A tryptophan sits among tyrosines and phenylalanines in a pocket on the target, a peptidylprolyl isomerase from Clupeocephala. The binder is a 116-residue nanobody that reaches into this pocket with its third binding loop, CDR3, while CDR1 and CDR2 meet the surrounding surface.

Target sequence: MGVEIETITPGDGRTFPKKGQTCVVHYVGSLTDGRKFDSSRDRDKPFRFKIGKQEVIRGWEEGVVQMSVGQRAKLTCSPDYAYGNKGHPGIIPPNATLIFDVELLGLE

Starting nanobody: QLQLVESGGGLVQAGGSMRLSCAASGSSDYPYAGWHRQAPGKQRELVAAILGGLTYYDDSVKGRFTISRDNTKNTVYLQMNSLKVEDTAVYYCARSRVLSPGLEYWGQGTQVTVSS

Predicted structure:
């Protein structure tokens, strides 16, 4: 199924990430049963990554590139767009669908 | 880029306790931490992991080992109690961003030797 994007708050509609730019985001990640596995908001520190460099799971590579600055969206990532049948050691089980509340704060 | 400094290993008698530390320095946010161990002739195995409010422990260490984190020092700890000879191994700290496809940084390892 890939990644589904559901807008919570619209962005500016014109400033989109380009390959190699650093995306600055806040996010909350949850399993489908509602269990939160991570939150940049709880750490009060935005997360930074370079889009298009495979620094993040495929659901984020393909999902965040479609977001404009200021947008907050729910990304639902199927397992093959997340951690697949391996999961992430100790934290994300095999074949998990992941749900992210992502806010694109800016580009650098 | 991220540097991990492991400490706290050494020789301890069975039944004893030891605390390992994994201090991270350098820039970036690496919220996942895991402790792995590798005994001679065995594969490296995950012992404990922490991310946000979630913890994981291998069955062989449940009730004896506790993983914890001090975010102000960017340091992760493994408290090991009731140590057994089979806990003898090199212990490795691993850190990653959870959104990364895999574990990104590993420490050099610290030897823990449990004598009878």

Every structure and binding effect here is computed rather than measured. Residues are numbered sequentially along each chain, not by an antibody scheme. All substitutions are in the binder, and each variant is built from and compared with the reference, the best design so far.

The first variant combines p.Ser96Tyr and p.Leu99Phe in CDR3. Ser96 hydrogen-bonds to target His88, while Leu99 nestles among target Tyr27, Phe47, Val56, Trp60 and Phe100. In the model, does the pair tighten or loosen the complex?

Result: It loosens the modelled complex, and no reliable pose emerges. Two larger rings may crowd the site, but their effects cannot be separated.

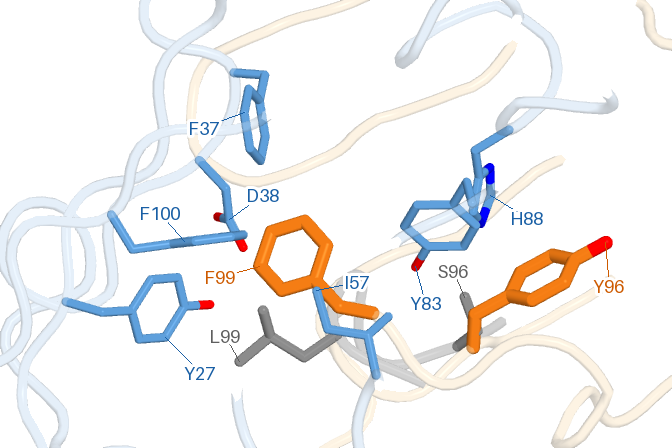
Substitutions p.Ser96Tyr and p.Leu99Phe, with old side chains gray, new ones orange, and target residues, including Tyr27, His88 and Phe100, blue. Only one of the repeated predictions is pictured each time, with dashes for its possible hydrogen bonds; the text counts only contacts that most of the models share.

Binder Tyr56 in CDR2 rests against target Gly90, and binder Val98 in CDR3 against target Phe37 and Asp38. Does a variant with p.Tyr56Ile and p.Val98Lys outperform the reference at binding?

Result: No, it is predicted to underperform badly, with no dependable placement. Burying a lysine's charge could be costly, though losing the tyrosine ring may also matter.

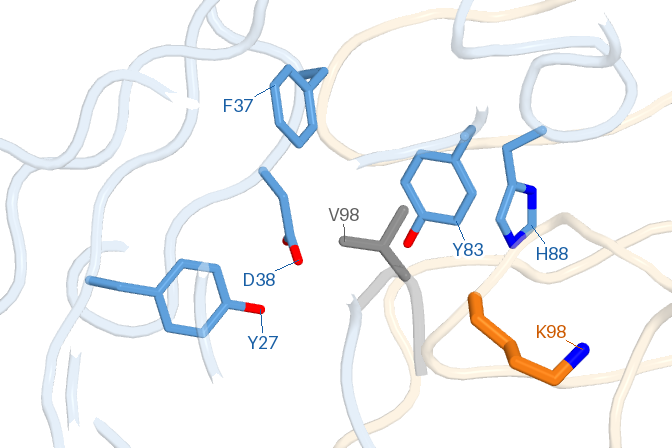
Substitution p.Val98Lys, overlaid on the earlier pose, near target Phe37, Asp38 and Tyr83.

In CDR1, p.Tyr32Pro replaces a ring that touches target His88, Pro89 and Ile91 and hydrogen-bonds to the Pro89 backbone. Which binds more strongly, variant or reference?

Result: The reference, by a wide predicted margin. The variant's pose is uncertain, but proline probably cannot reach this target loop and may distort CDR1.

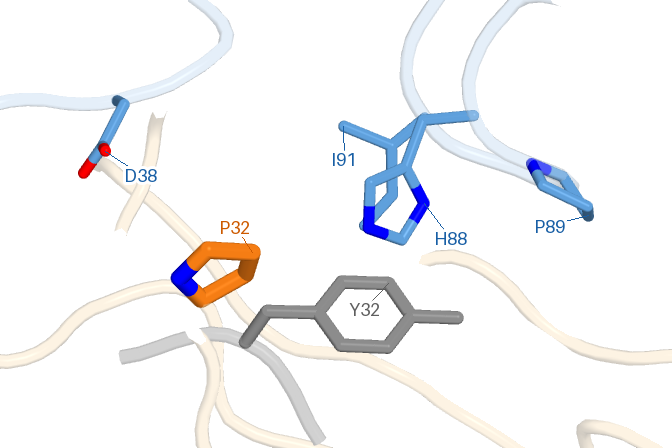
Substitution p.Tyr32Pro beside target His88, Pro89 and Ile91.

With p.Leu99Ser, the leucine beside target Trp60 and Phe100 becomes small and polar. Would this variant bind less well than the reference?

Result: Yes, less well in the model, which settles on no clear pose. Serine likely leaves the oily pocket underfilled.

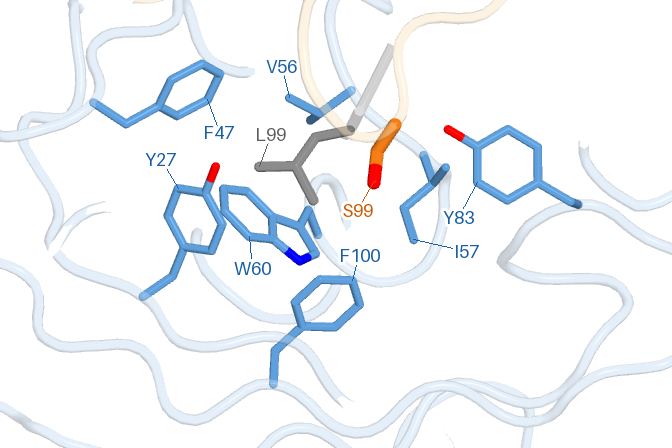
Substitution p.Leu99Ser among target Tyr27, Phe47, Trp60 and Phe100.

The substitution p.Leu99Arg offers the same aromatic pocket a long, positively charged side chain. Does it leave binding unchanged?

Result: No, predicted binding goes down, and the contacts are unresolved. The pocket presumably compensates poorly for stripping water from a charge.

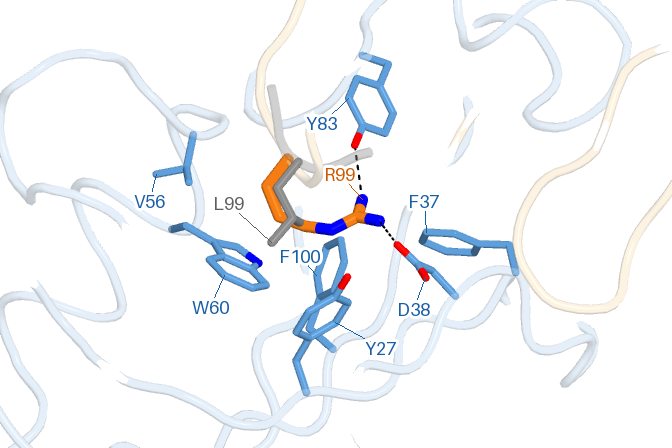
Substitution p.Leu99Arg near target Tyr27, Asp38 and Trp60.

Binder Ser28 in CDR1 only grazes target Lys45. How does the p.Ser28Met variant bind compared with the reference?

Result: It is predicted to bind about as the reference does and is not kept. Methionine makes no lasting target contact, which may explain the indifference.

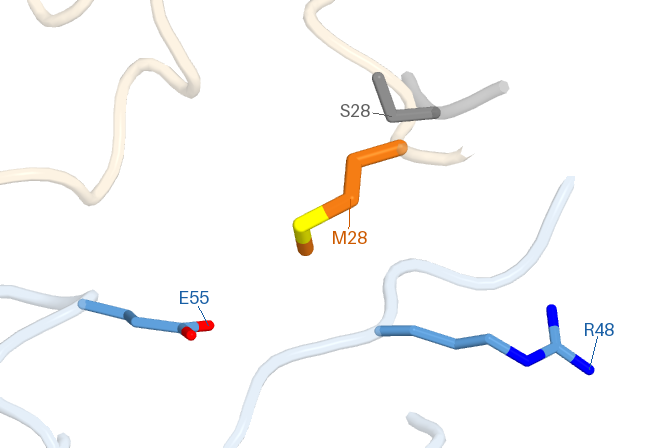
Substitution p.Ser28Met with target Arg48 and Glu55.

Binder Asp29 forms a salt bridge with target Arg43, and binder Tyr56 lies against target Gly90. Do p.Asp29Gly and p.Tyr56Val together tighten or loosen the modelled complex?

Result: They loosen it, leaving the computed pose in doubt. Losing the charge pair, the ring or both could be responsible.

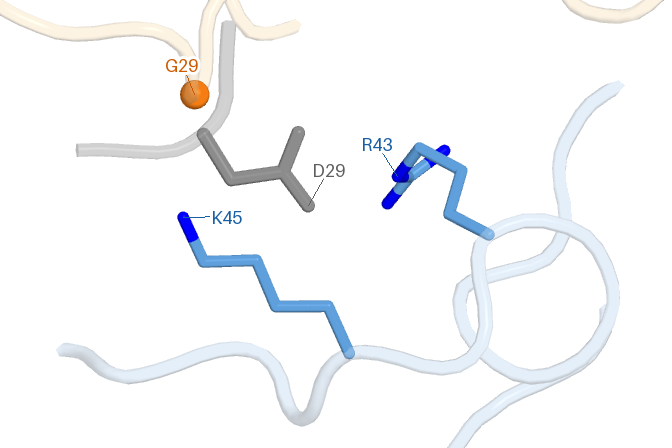
Substitution p.Asp29Gly beside target Arg43 and Lys45.

The pair p.Tyr56Leu and p.Arg97Met changes the ring on target Gly90 and a CDR3 arginine that leans on target Phe47. Does this variant outperform the reference?

Result: No, its predicted binding is far weaker, with no trustworthy pose. Both replacements give up side-chain hydrogen bonding, but neither can be blamed individually.

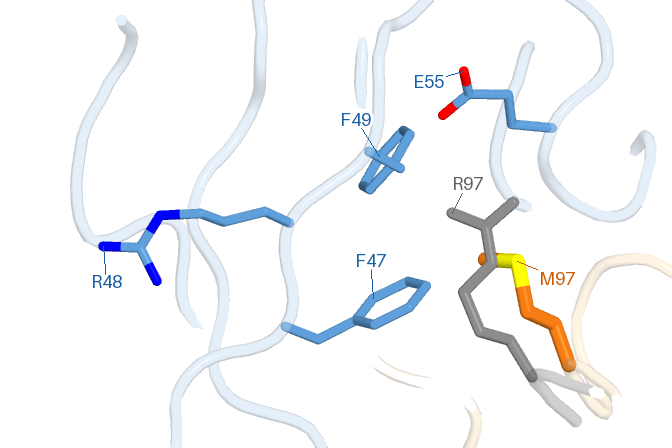
Substitution p.Arg97Met near target Phe47, Arg48 and Glu55.

On its own, p.Tyr56His exchanges the tyrosine against target Gly90 for a smaller polar ring. Which binds more strongly, variant or reference?

Result: The variant appears stronger in the model and becomes the reference. His56 keeps the Gly90 contact, binder Leu99 gains packing against target Ile57, and binder Leu54 parts from target Arg35. A compact ring may suit the exposed backbone at glycine, though the contacts do not clearly explain the gain.

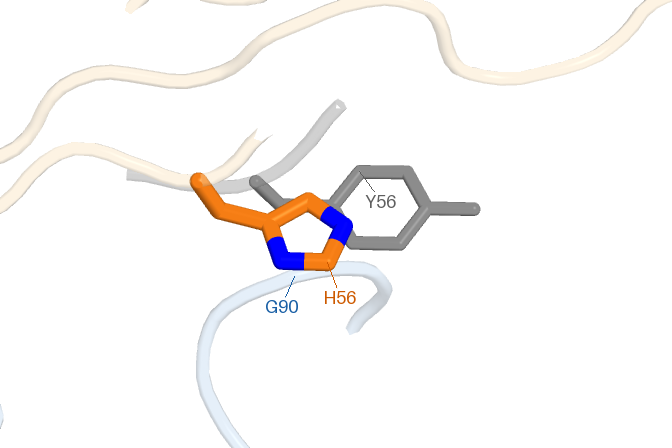
Substitution p.Tyr56His against target Gly90.

In this reference, binder Ser96 only brushes target His88, and p.Ser96Thr adds a methyl group to it. Would the variant bind less well?

Result: Yes, it is expected to bind less well. Thr96 still just skims His88. Binder Arg97 gains a salt bridge to target Glu55, but binder Leu99 and Pro101 lose their packing against target Ile57, suggesting that the added branch nudges CDR3.

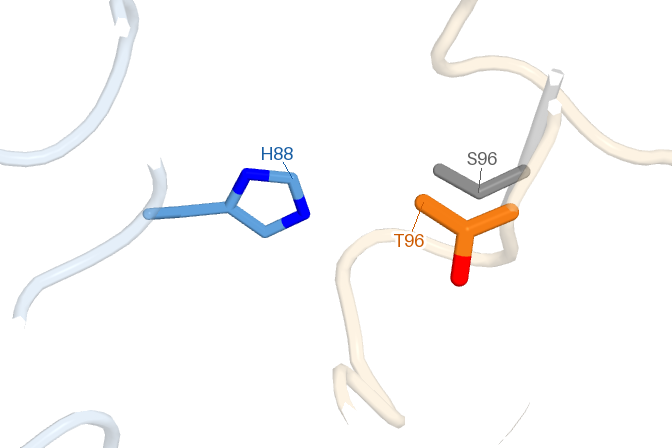
Substitution p.Ser96Thr beside target His88.

Now p.Ser96Thr, near target His88, is joined by p.Leu99Ile, which reshapes the leucine lying among target Tyr27, Ile57 and Trp60. Does the pair leave binding unchanged?

Result: No, computed binding goes down. Ile99 stays in the pocket and touches target Val56, but loses packing with target Tyr27 and Ile57 and the backbone hydrogen bond to target Tyr83. Since Thr96 is unfavorable alone, isoleucine's share is unclear.

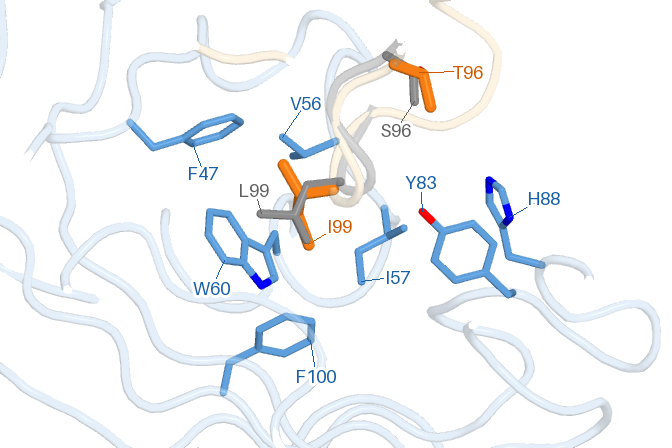
Substitutions p.Ser96Thr and p.Leu99Ile with target Trp60, Tyr83 and His88.

Binder Pro31 in CDR1 sits against target Arg43, while binder Leu99 occupies the pocket. How does a variant with p.Pro31Ala and p.Leu99Ile bind compared with the reference?

Result: It is predicted to bind more weakly. Ala31 scarcely reaches Arg43, and Ile99 again lacks the backbone bond to target Tyr83. Either loss might outweigh the gains elsewhere, such as a hydrogen bond from binder Ser96 to target His88.

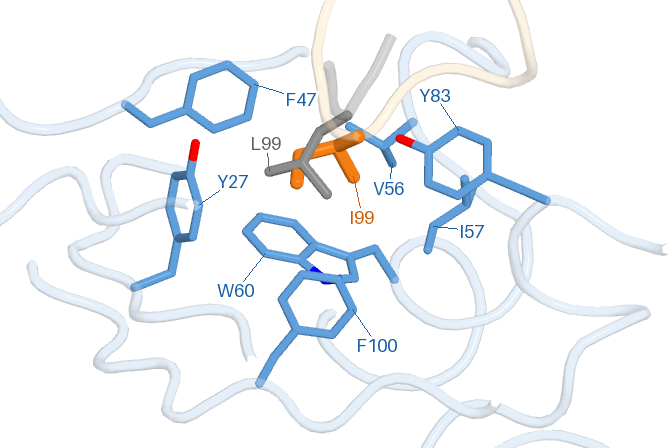
Substitution p.Leu99Ile among target Tyr27, Val56, Trp60 and Tyr83.

With p.Leu99Asn, the leucine against target Trp60 and Phe100 becomes an amide of similar size. Does this variant outperform the reference?

Result: No, it falls far behind in predicted binding and finds no convincing pose. Size alone seems insufficient, probably because an amide needs hydrogen-bond partners that these oily walls scarcely offer.

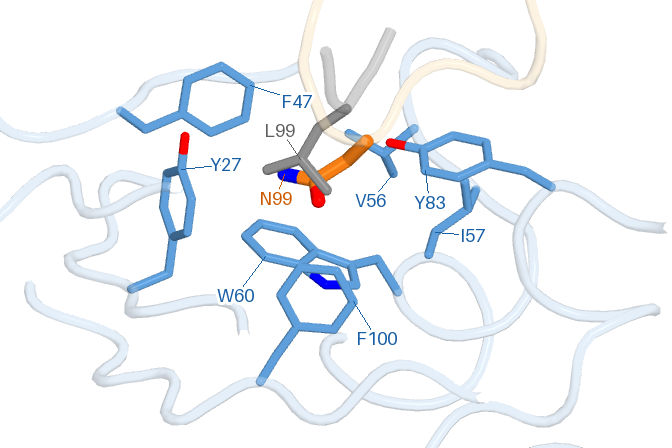
Substitution p.Leu99Asn among target Phe47, Trp60 and Phe100.

The pair p.Pro31Ile and p.Leu51Phe enlarges the proline on target Arg43 and a CDR2 leucine touching target Asp38 and Ile91. Which binds more strongly, variant or reference?

Result: The reference is predicted to bind much more strongly. Ile31 meets Asp38 instead of Arg43, and Phe51 additionally reaches target Phe37, Tyr83, His88 and Ile92. However, the nanobody shifts, and its Leu99 loses packing with target Tyr27 and Ile57. Added bulk at the rim may spoil the fit in the pocket.

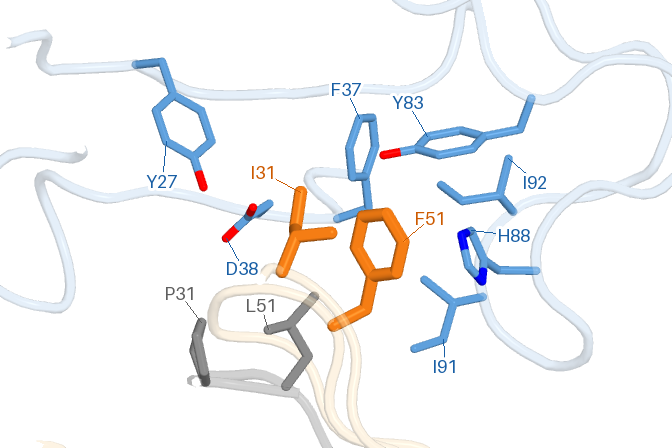
Substitutions p.Pro31Ile and p.Leu51Phe near target Phe37, Asp38, His88 and Ile91.

Alone, p.Leu51Arg puts a positive charge where leucine meets target Asp38 and Ile91. Would this variant bind less well than the reference?

Result: Yes, far less well in the model. Arg51 forms a salt bridge with Asp38 and a hydrogen bond to the target's Phe37 backbone, yet the pose moves and binder Leu99 and Pro101 stop packing against target Ile57. The new bonds seem to come at the expense of CDR3's fit.

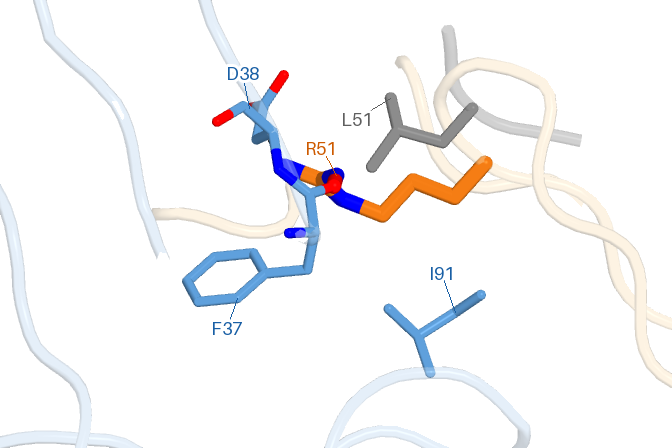
Substitution p.Leu51Arg beside target Phe37, Asp38 and Ile91.

Binder Val98 touches target His88, and its backbone hydrogen-bonds to target Tyr83. Does p.Val98Gly leave binding unchanged?

Result: No, predicted binding drops. The backbone bond survives, but the His88 contact goes, as does CDR3's packing against target Ile57. Valine probably both fills space and steadies the loop.

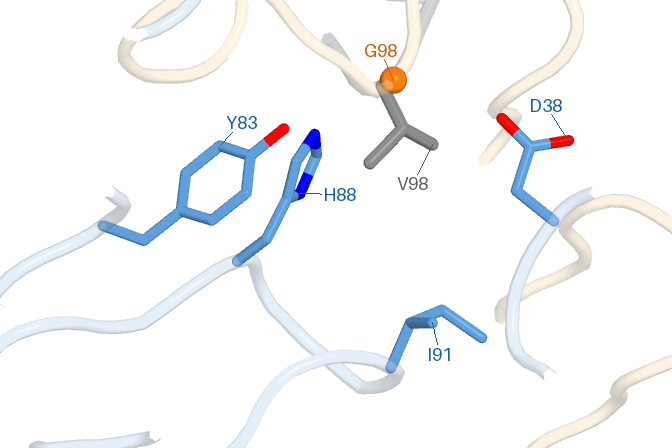
Substitution p.Val98Gly near target Tyr83 and His88.

In the reference, binder Asp29 now lies against target Lys45, and binder His56 against target Gly90. How does a variant with p.Asp29Trp and p.His56Leu bind by comparison?

Result: It is predicted to bind much more weakly and cannot be placed reliably. Tryptophan may suit the positively charged patch poorly, or position 56 may miss its ring.

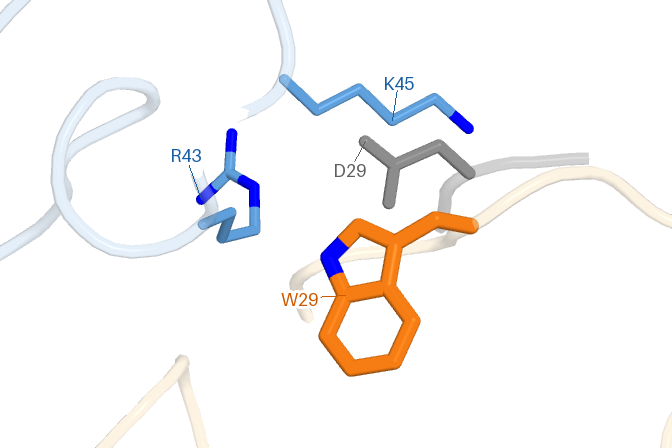
Substitution p.Asp29Trp, overlaid on the earlier pose, beside target Arg43 and Lys45.

Together, p.Tyr32Gly and p.Leu54Gly remove the tyrosine against target His88 and Ile91 and the leucine against target Phe37. Do they tighten or loosen the modelled complex?

Result: They loosen it greatly, and no clear pose is computed. The setback echoes p.Tyr32Pro, although these glycines could also make both loops too flexible.

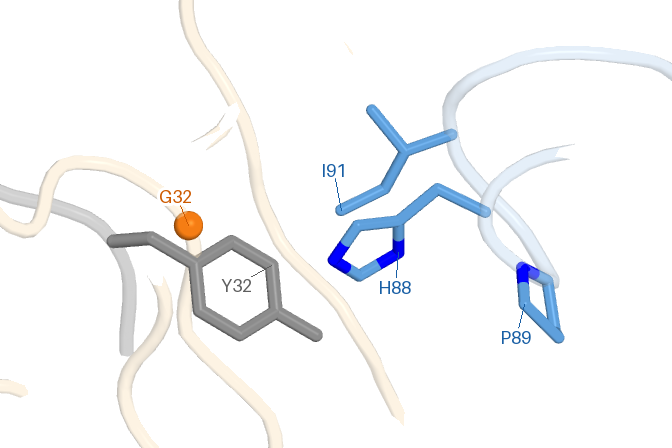
Substitution p.Tyr32Gly beside target His88, Pro89 and Ile91.

In CDR2, Gly53 has no consistent target contact, and Leu54 rests on target Phe37. Does a variant with p.Gly53Ser and p.Leu54Asn outperform the reference?

Result: Yes, it outperforms in predicted binding, and both substitutions are kept. Ser53 still has no steady partner, while Asn54 hydrogen-bonds to the backbone of target Lys36 and Phe37. Those bonds plausibly help, but serine may contribute by shaping the loop.

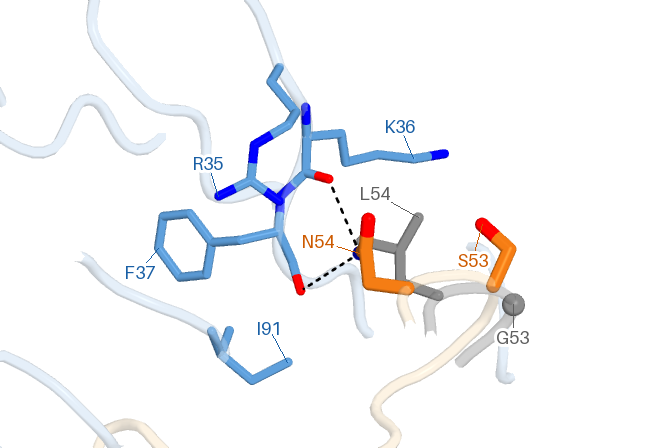
Substitutions p.Gly53Ser and p.Leu54Asn near target Arg35, Lys36 and Phe37.

The best design overall carries p.Gly53Ser, p.Leu54Asn and p.Tyr56His. It is predicted to bind far better than the starting nanobody, with moderate confidence in its modelled interface.

Final nanobody: QLQLVESGGGLVQAGGSMRLSCAASGSSDYPYAGWHRQAPGKQRELVAAILGSNTHYDDSVKGRFTISRDNTKNTVYLQMNSLKVEDTAVYYCARSRVLSPGLEYWGQGTQVTVSS

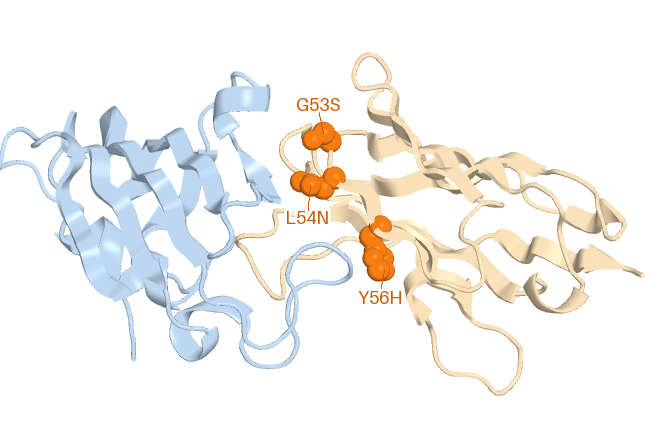
The whole final complex, with the target pale blue, the binder pale orange and side chains that differ from the start as orange spheres.

Against this target, the predictions favor a leucine at binder position 99, filling the pocket at target Trp60 while its backbone bonds to target Ile57 and Tyr83. Serine, arginine and asparagine each fare worse there, as do the paired variants containing phenylalanine or isoleucine. Around this anchor, the models prefer a small serine at binder position 96, valine over glycine at 98, and tyrosine at 32 against the target loop from His88 to Ile91. Binder Arg97 adds a salt bridge to target Glu55, and binder Pro31 rests on target Arg43.

In CDR2, the predictions favor leucine at 51, histidine at 56 against target Gly90, and serine at 53 together with asparagine at 54, whose amide suits the exposed target backbone. They argue against polar side chains in the pocket, against stripping away Tyr32, and against bulk or charge at 51, where new contacts come with a shifted pose and weaker predicted binding.